The target is an archaeal protein containing a PRC-barrel domain, and the sequence here may be just that domain. The site combines a loop bearing both charges, the edge of a strand, and a short helix that leads into a hydrophobic stretch. The binder is a nanobody, numbered sequentially rather than by an antibody scheme. None of these binders has been made or tested; structures and outcomes alike are computed.

Target sequence: MDKEQVRMAIFGREILGNVVVDRTGAVMGSLIDLSFDLNTGLISELLVEVEAGLDPSALPFEHAGRSVKIPGTAVARIAENIHLNV

Starting nanobody: QVQLVESGGGLVQAGGSLRLSCAASGRTDDVYYYGWFRQAPGKEREFVAAIRWSDGKTYYADSVKGRFTISRDNAKNTVYLQMNSLKPEDTAVYYCAALRGIVGFNQPERYDYWGQGTQVTVSS

Here is the predicted structure of the unmutated complex.
Amino acid sequence: MDKEQVRMAIFGREILGNVVVDRTGAVMGSLIDLSFDLNTGLISELLVEVEAGLDPSALPFEHAGRSVKIPGTAVARIAENIHLNV
Amino acid sequence: QVQLVESGGGLVQAGGSLRLSCAASGRTDDVYYYGWFRQAPGKEREFVAAIRWSDGKTYYADSVKGRFTISRDNAKNTVYLQMNSLKPEDTAVYYCAALRGIVGFNQPERYDYWGQGTQVTVSS
């Protein structure tokens, strides 16, 4: 449950389409959707469309077509970009 | 800081084989890919092969597929490049490199750490 301190939380719609970068700052793709664990309410996975020119199968995530599912635990921080810890 | 030391370069006749080694030391726990690149005189450094540390998946430039094999020994933190059916156009300085990120295993500008290089010369 998020509240109301400076940038403590953000609505999911506000970050859809945002750029996802690896821990070196390299662009990996853009956020399509979020999934949630139904028991905890925590973010379970990020659904990410892989950047044009990159091979989704070269990334360490489960993929389907051009999309990959990134565990929420791989997110280091969310700012203008979504930064992964990998 | 990761240190990379290549060995195994030399002079070999066309059709021959050579095995390069790259010993990695230092803070290797966050290296995601190890790669081999090569640079011939007057040319840009080009991707040869890469290996993903987590599961050992391998990637090759089209020009070397079927002839070169990248591998690793996890216990020794050592990466190998077995080069078979060598051609004069394989002549280059070969570099081992380490990438901390998951994007761009075939892009030399993404790699954080580089070895000194080892010369491979293939004579006709």

At the outset, the nanobody's CDR3 puts I102 and V103 against the target's hydrophobic residues and hydrogen-bonds through backbone to target D22. CDR1 and CDR2 reach target R23 and the region from S57 to P60. Mutations always refer to the binder, and each variant is built on the running best and compared with it.

The interface after Q107L is predicted to be about as stable as before. Neither glutamine nor leucine makes a lasting contact from this CDR3 position, so the change in polarity has little to act on. The starting design remains the running best.

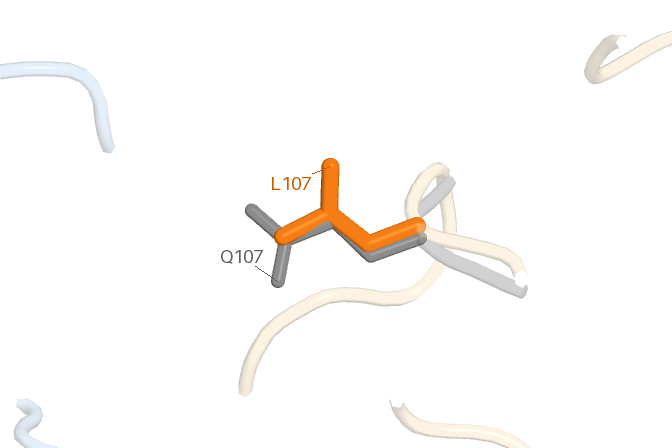
Q107L, with no target residue near enough to draw; close-ups show the old side chain in gray, the new in orange and target residues in blue. These views use one predicted model apiece and draw its polar contacts as dashes; the description keeps to bonds found in a majority of the models.

In the modelled complex, the D30W variant binds less favorably than the running best. D30, in CDR1, has a backbone hydrogen bond with target R23, whereas the tryptophan variant finds no reliable placement. A bulky ring may suit this spot beside an arginine less well than a small acid.

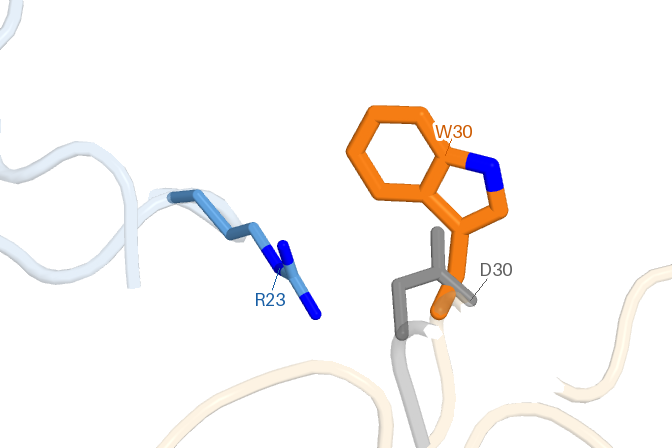
D30W beside target R23.

I102L makes predicted binding weaker. The isoleucine lies against target D22, L59, P60, F61 and V86, and with leucine the binding mode becomes uncertain. The two are equal in size and similarly greasy, which suggests that the shape of the β-branched side chain matters here.

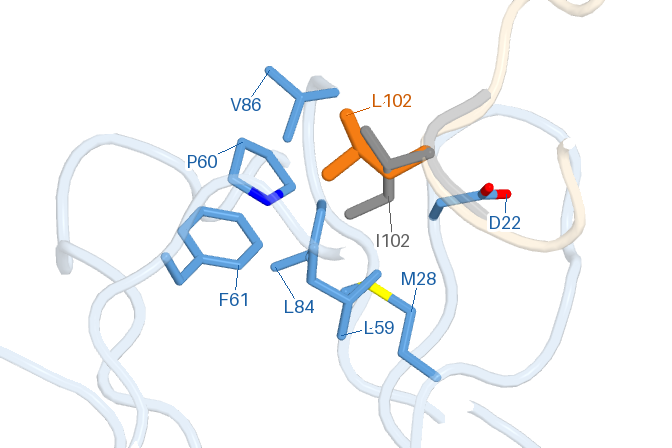
I102L among target D22, M28, L59, P60, F61, L84 and V86.

After Y32D+Y59N+R100K, the binder is expected to bind tighter, and this becomes the running best. Position 32 trades contact with target P60 for a salt bridge to R23, while position 59, in CDR2, lets go of target A58. R100 has a backbone hydrogen bond with target R23 but also brings like charges together; K100 only grazes T24.

The pose shifts as well. Binder Y33, R52 and V103 lose hydrogen bonds, G104 gains one to the backbone of target A58, and V103 and F105 reach target L59. Better charge pairing around R23 is a plausible reason for the gain, though no single mutation can take the credit.

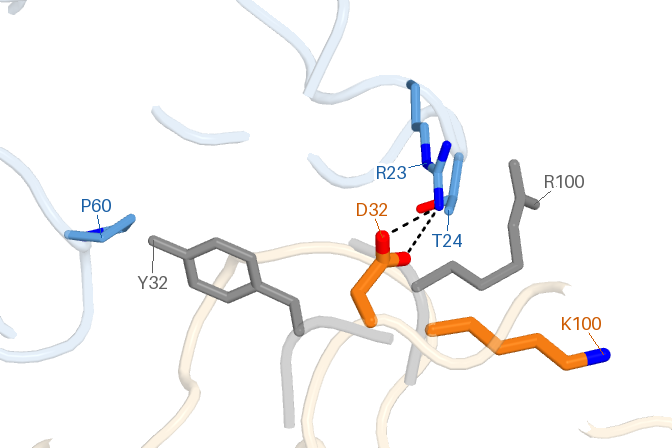
R100K and Y32D with target R23, T24 and P60.

It would seem that F105A+Q107L leaves predicted affinity much higher, and both are carried forward. In the shifted pose, F105 rests on target A58, L59 and P60, and Q107 on A58. Alanine now just brushes A58, and leucine sits lightly by target G53 and L54. Binder R52 settles against P60, N59 hydrogen-bonds to the backbone of target S57, and V103 recovers its bond to D22.

Removing the ring may let the loops seat better, even though the D32 salt bridge and the backbone bonds from 104 and 105 to A58 go. Q107L was neutral earlier, but in another pose, so either mutation could contribute.

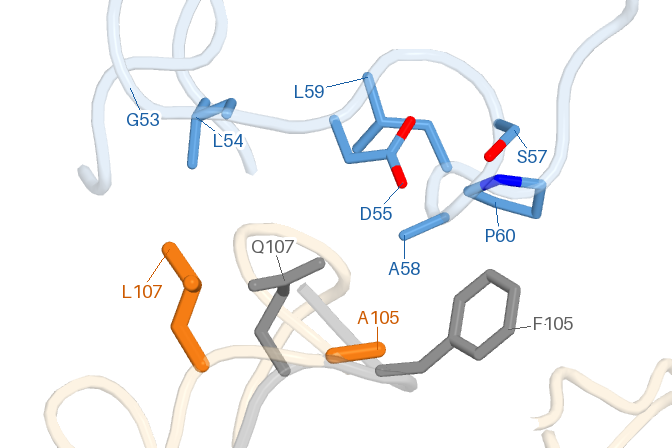
F105A and Q107L along the target stretch from G53 to P60.

With L99K, computed binding goes up, and the lysine is kept. Neither residue holds a steady contact from this CDR3 position. Binder I102 picks up target L59, but the contacts offer no clear explanation.

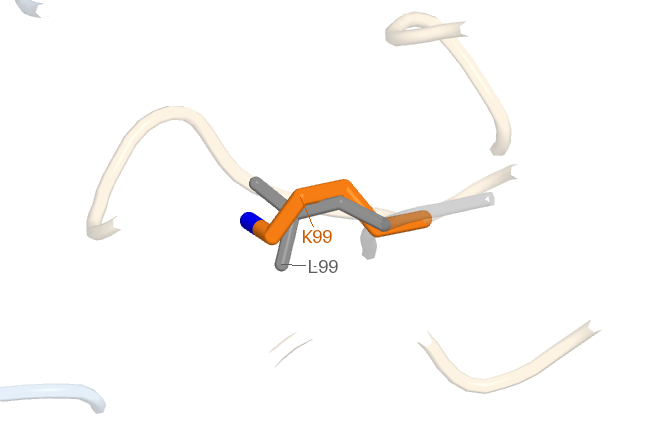
L99K, with no target residue close enough to be shown.

The modelled interface after N106T is more stable, making this the running best. Asparagine skims target D55 and A58, and threonine only A58. The notable change is over in CDR1, where D30 and D32 both form salt bridges with target R23 and D30 adds a backbone hydrogen bond, while I102 leaves target L59. Threonine may steady CDR3 in a way that brings those acids into reach.

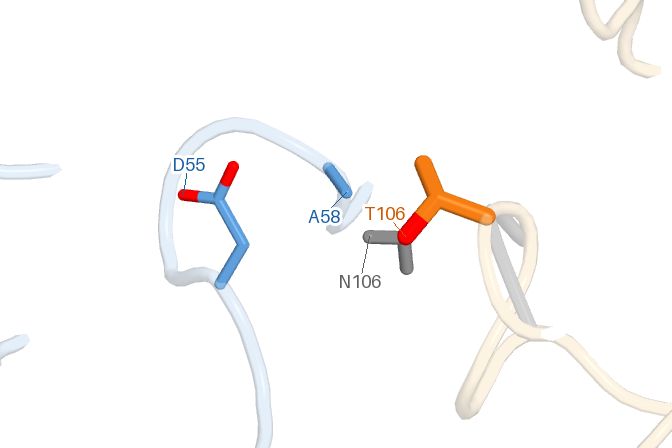
N106T near target D55 and A58.

In the prediction, the K100L+A105F variant binds far less favorably than the running best. Leucine keeps the lysine's slight contact with target T24 but not with R23, and the restored phenylalanine leans on A58. D30 and D32 both lose hold of R23. This fits a preference for a small residue at 105, although a hydrophobe at 100, beside a polar loop, could equally be responsible.

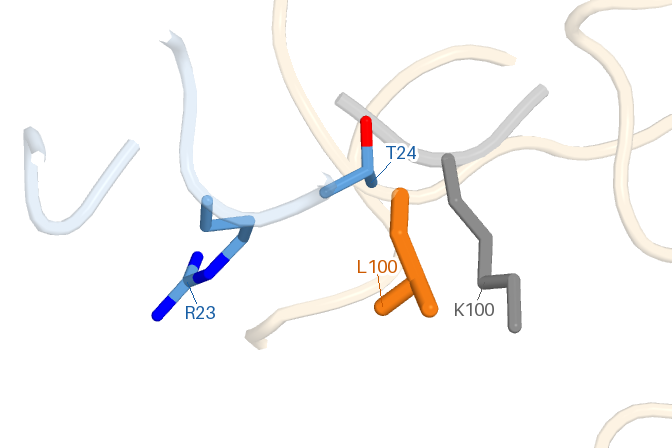
K100L beside target R23 and T24.

D32A+I102M makes computed binding much weaker, and the complex has no dependable pose. Alanine cannot form the salt bridge to target R23, and flexible methionine replaces the isoleucine fitted against target M28, P60, F61 and V86. Either change could be costly.

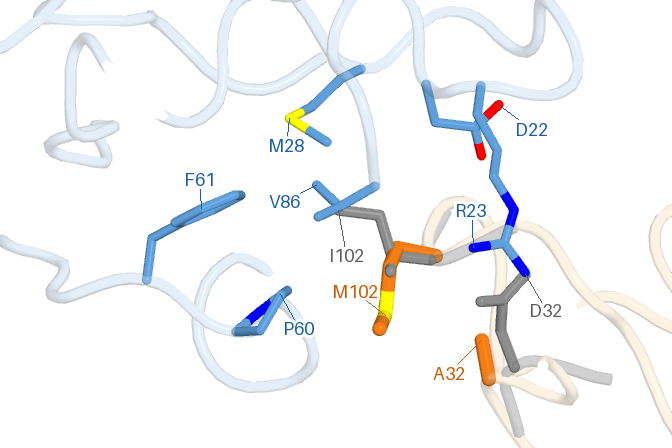
I102M and D32A with target D22, R23, M28, P60, F61 and V86.

After Y33F, the binder is predicted to bind more loosely. The CDR1 tyrosine is only in glancing contact with target A58 and P60. Phenylalanine sits more firmly on P60 and I102 regains target L59, but both aspartates release R23. The hydroxyl may help position CDR1, though it has no steady hydrogen bond to the target in the running best.

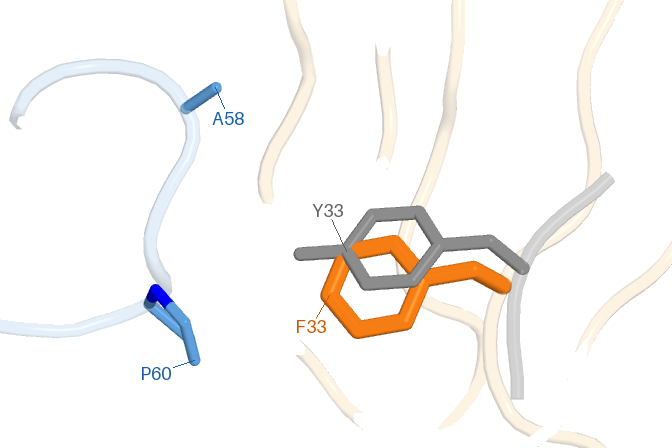
Y33F next to target A58 and P60.

G101L appears to leave predicted affinity far lower, with no convincing arrangement of the complex. The glycine passes close to target D22, R23 and T24, just before the binder's I102. There is probably no room for leucine, or the loop needs a backbone conformation that glycine allows.

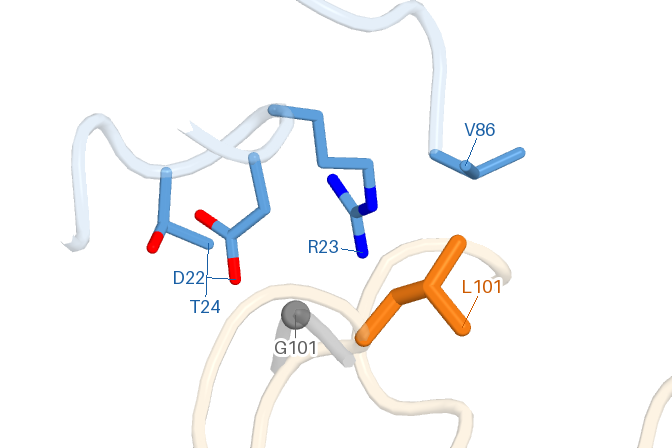
G101L laid onto the earlier design's pose, with target D22, R23, T24 and V86.

With K100R+L107R, modelled binding goes down. The arginines make only marginal contact, R100 with target T24 and R107 with L54, and the CDR1 bonds to R23 disappear. Arginine at 100 may compete with the target's own for the aspartates, while at 107 it puts a charge beside a hydrophobic residue. This variant cannot separate the two effects.

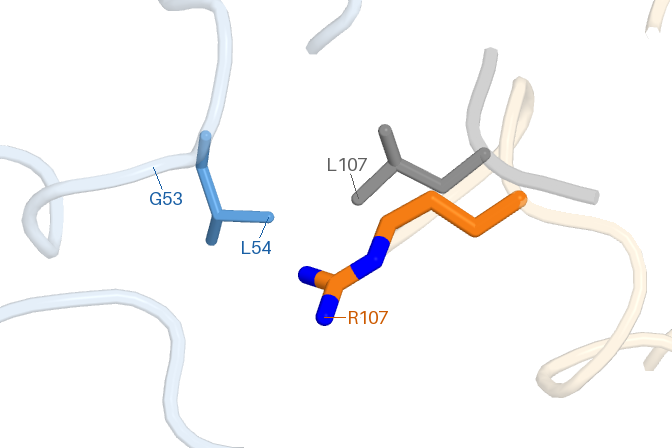
L107R by target G53 and L54.

The interface after D30S+N59Y is computed to be less stable. Serine barely reaches target R23, losing both the salt bridge and the backbone bond, and tyrosine exchanges the hydrogen bond to target S57 for contact with A58. The D32 bridge also goes, and I102 moves from target M28 to L59. The new nonpolar contacts apparently do not repay the losses.

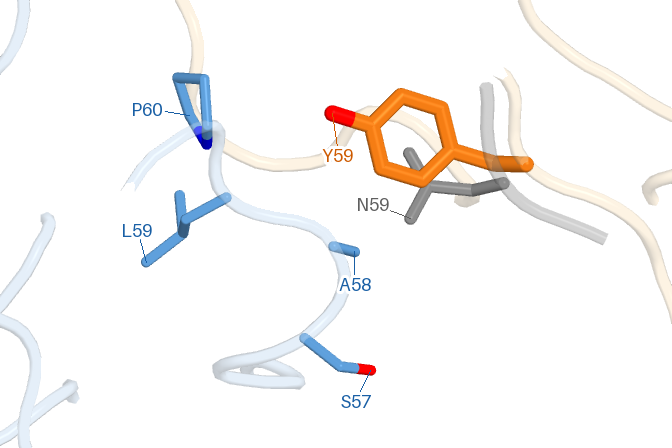
Binder N59Y with target S57, A58, L59 and P60.

As modelled, the T106P variant binds far less favorably than the running best, and its position on the target is unresolved. Threonine hardly engages target A58, so the cost probably lies within CDR3, where proline removes a backbone NH and restricts the loop's conformation.

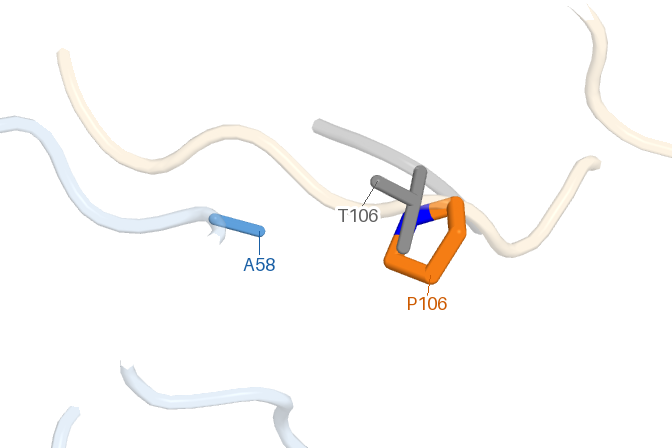
T106P placed on the earlier design's pose, near target A58.

L107S makes binding weaker in the prediction. Serine gives up leucine's light contact with target G53 and L54, and D30 and D32 come away from R23. In this pose, a nonpolar side chain at 107 may help orient the whole binder.

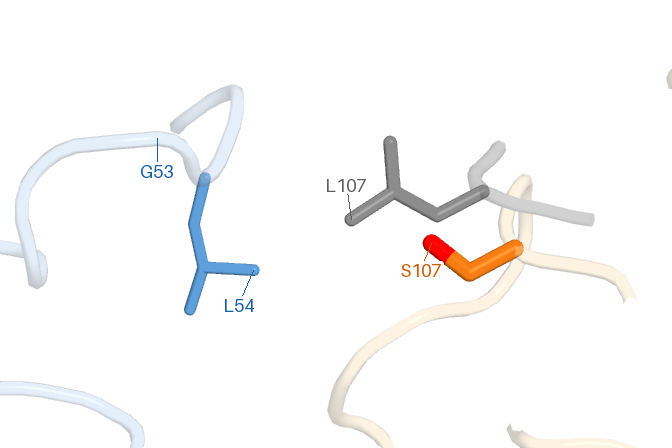
L107S with target G53 and L54.

After L107E, the binder is expected to bind more loosely. Glutamate still grazes target G53 and L54, and binder K57 gains a hydrogen bond to the backbone of target S57, yet the R23 interactions are lost again. Taken with serine, this suggests that reach alone is insufficient and leucine's hydrophobicity counts.

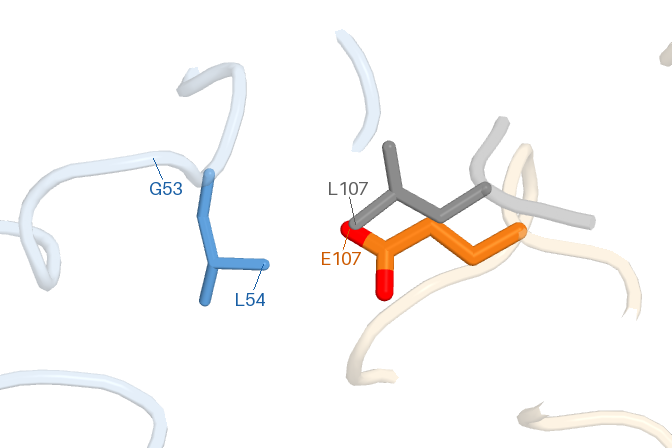
L107E alongside target G53 and L54.

It would seem that G104I leaves computed affinity much lower, and no trustworthy pose emerges. The glycine lies just against target L54, directly after the binder's V103. That hydrophobic neighbor might look inviting, but a branched side chain probably crowds it or distorts the CDR3 tip.

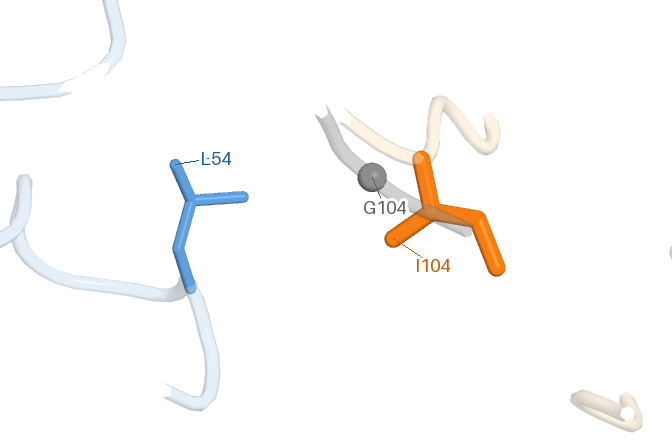
G104I next to target L54.

With N59Y+T106P, predicted binding drops sharply. Tyrosine lies on target A58 and L59 instead of hydrogen-bonding to S57, proline presses against A58, and D30 loses its salt bridge to R23. Proline was already very costly alone, so the tyrosine's share is unclear; the extra contact does not rescue it.

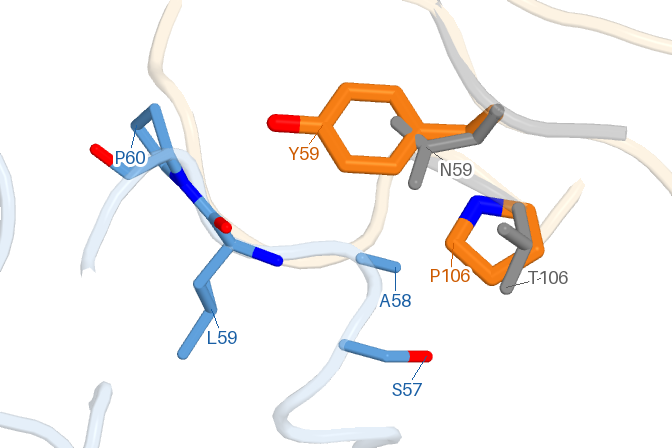
Binder N59Y and T106P with target S57, A58, L59 and P60.

The interface after Y33D is predicted to be far less stable. Aspartate loses the tyrosine's slight contact with target A58 and P60, and D30 and D32 both part from R23. Since phenylalanine costs less, the ring probably helps support the binder's loops, and another acid so near D32 may add repulsion.

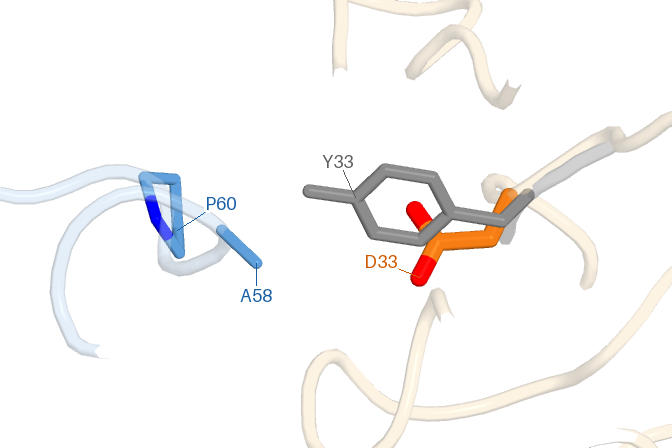
Y33D near target A58 and P60.

The best design overall is the one reached with N106T, carrying Y32D+Y59N+L99K+R100K+F105A+N106T+Q107L. It is predicted to bind far better than the starting nanobody, and its interface is modelled with confidence.

Final sequence: QVQLVESGGGLVQAGGSLRLSCAASGRTDDVDYYGWFRQAPGKEREFVAAIRWSDGKTNYADSVKGRFTISRDNAKNTVYLQMNSLKPEDTAVYYCAAKKGIVGATLPERYDYWGQGTQVTVSS

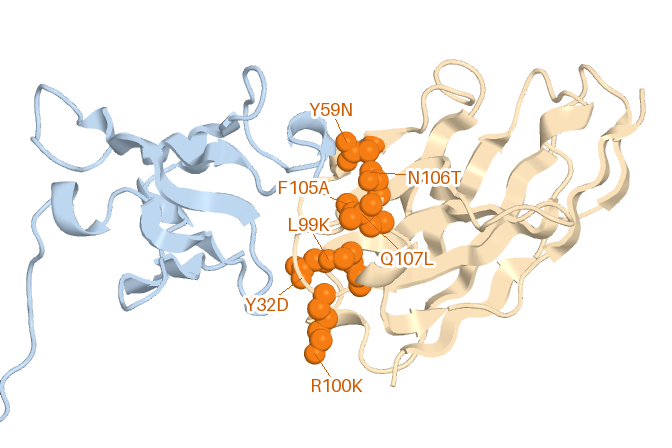
The whole final complex, with the target in pale blue, the binder in pale orange and the side chains that differ from the start as orange spheres.

For this target, the predictions favor a compact hydrophobic CDR3 tip. Binder I102 sits against target M28, P60, F61 and V86, V103 covers D22, A26, V27, M28 and L54, and both make backbone hydrogen bonds to D22. Even leucine is a poor substitute at 102, and the flanking positions 101 and 104 are best left as glycine.

They also favor acids at binder 30 and 32 to pair with target R23, an interaction that weakens in every losing variant built on the final design for which contacts can be read. In CDR2, R52 and K57 rest against target P60 and N59 bonds to the backbone of S57. Around these, the preferred residues are tyrosine at 33, lysine at 99, threonine at 106 and leucine at 107. Lysine at 100 and alanine at 105 belong here too, though they and N59 were never changed alone.

The models argue against bulk at binder 30, 101 and 104, an acid at 33, proline at 106 and polar replacements for L107. Extra contact with target A58, L59 or P60 is not enough by itself, and it repeatedly comes with weaker predicted binding when the hold on R23 slips.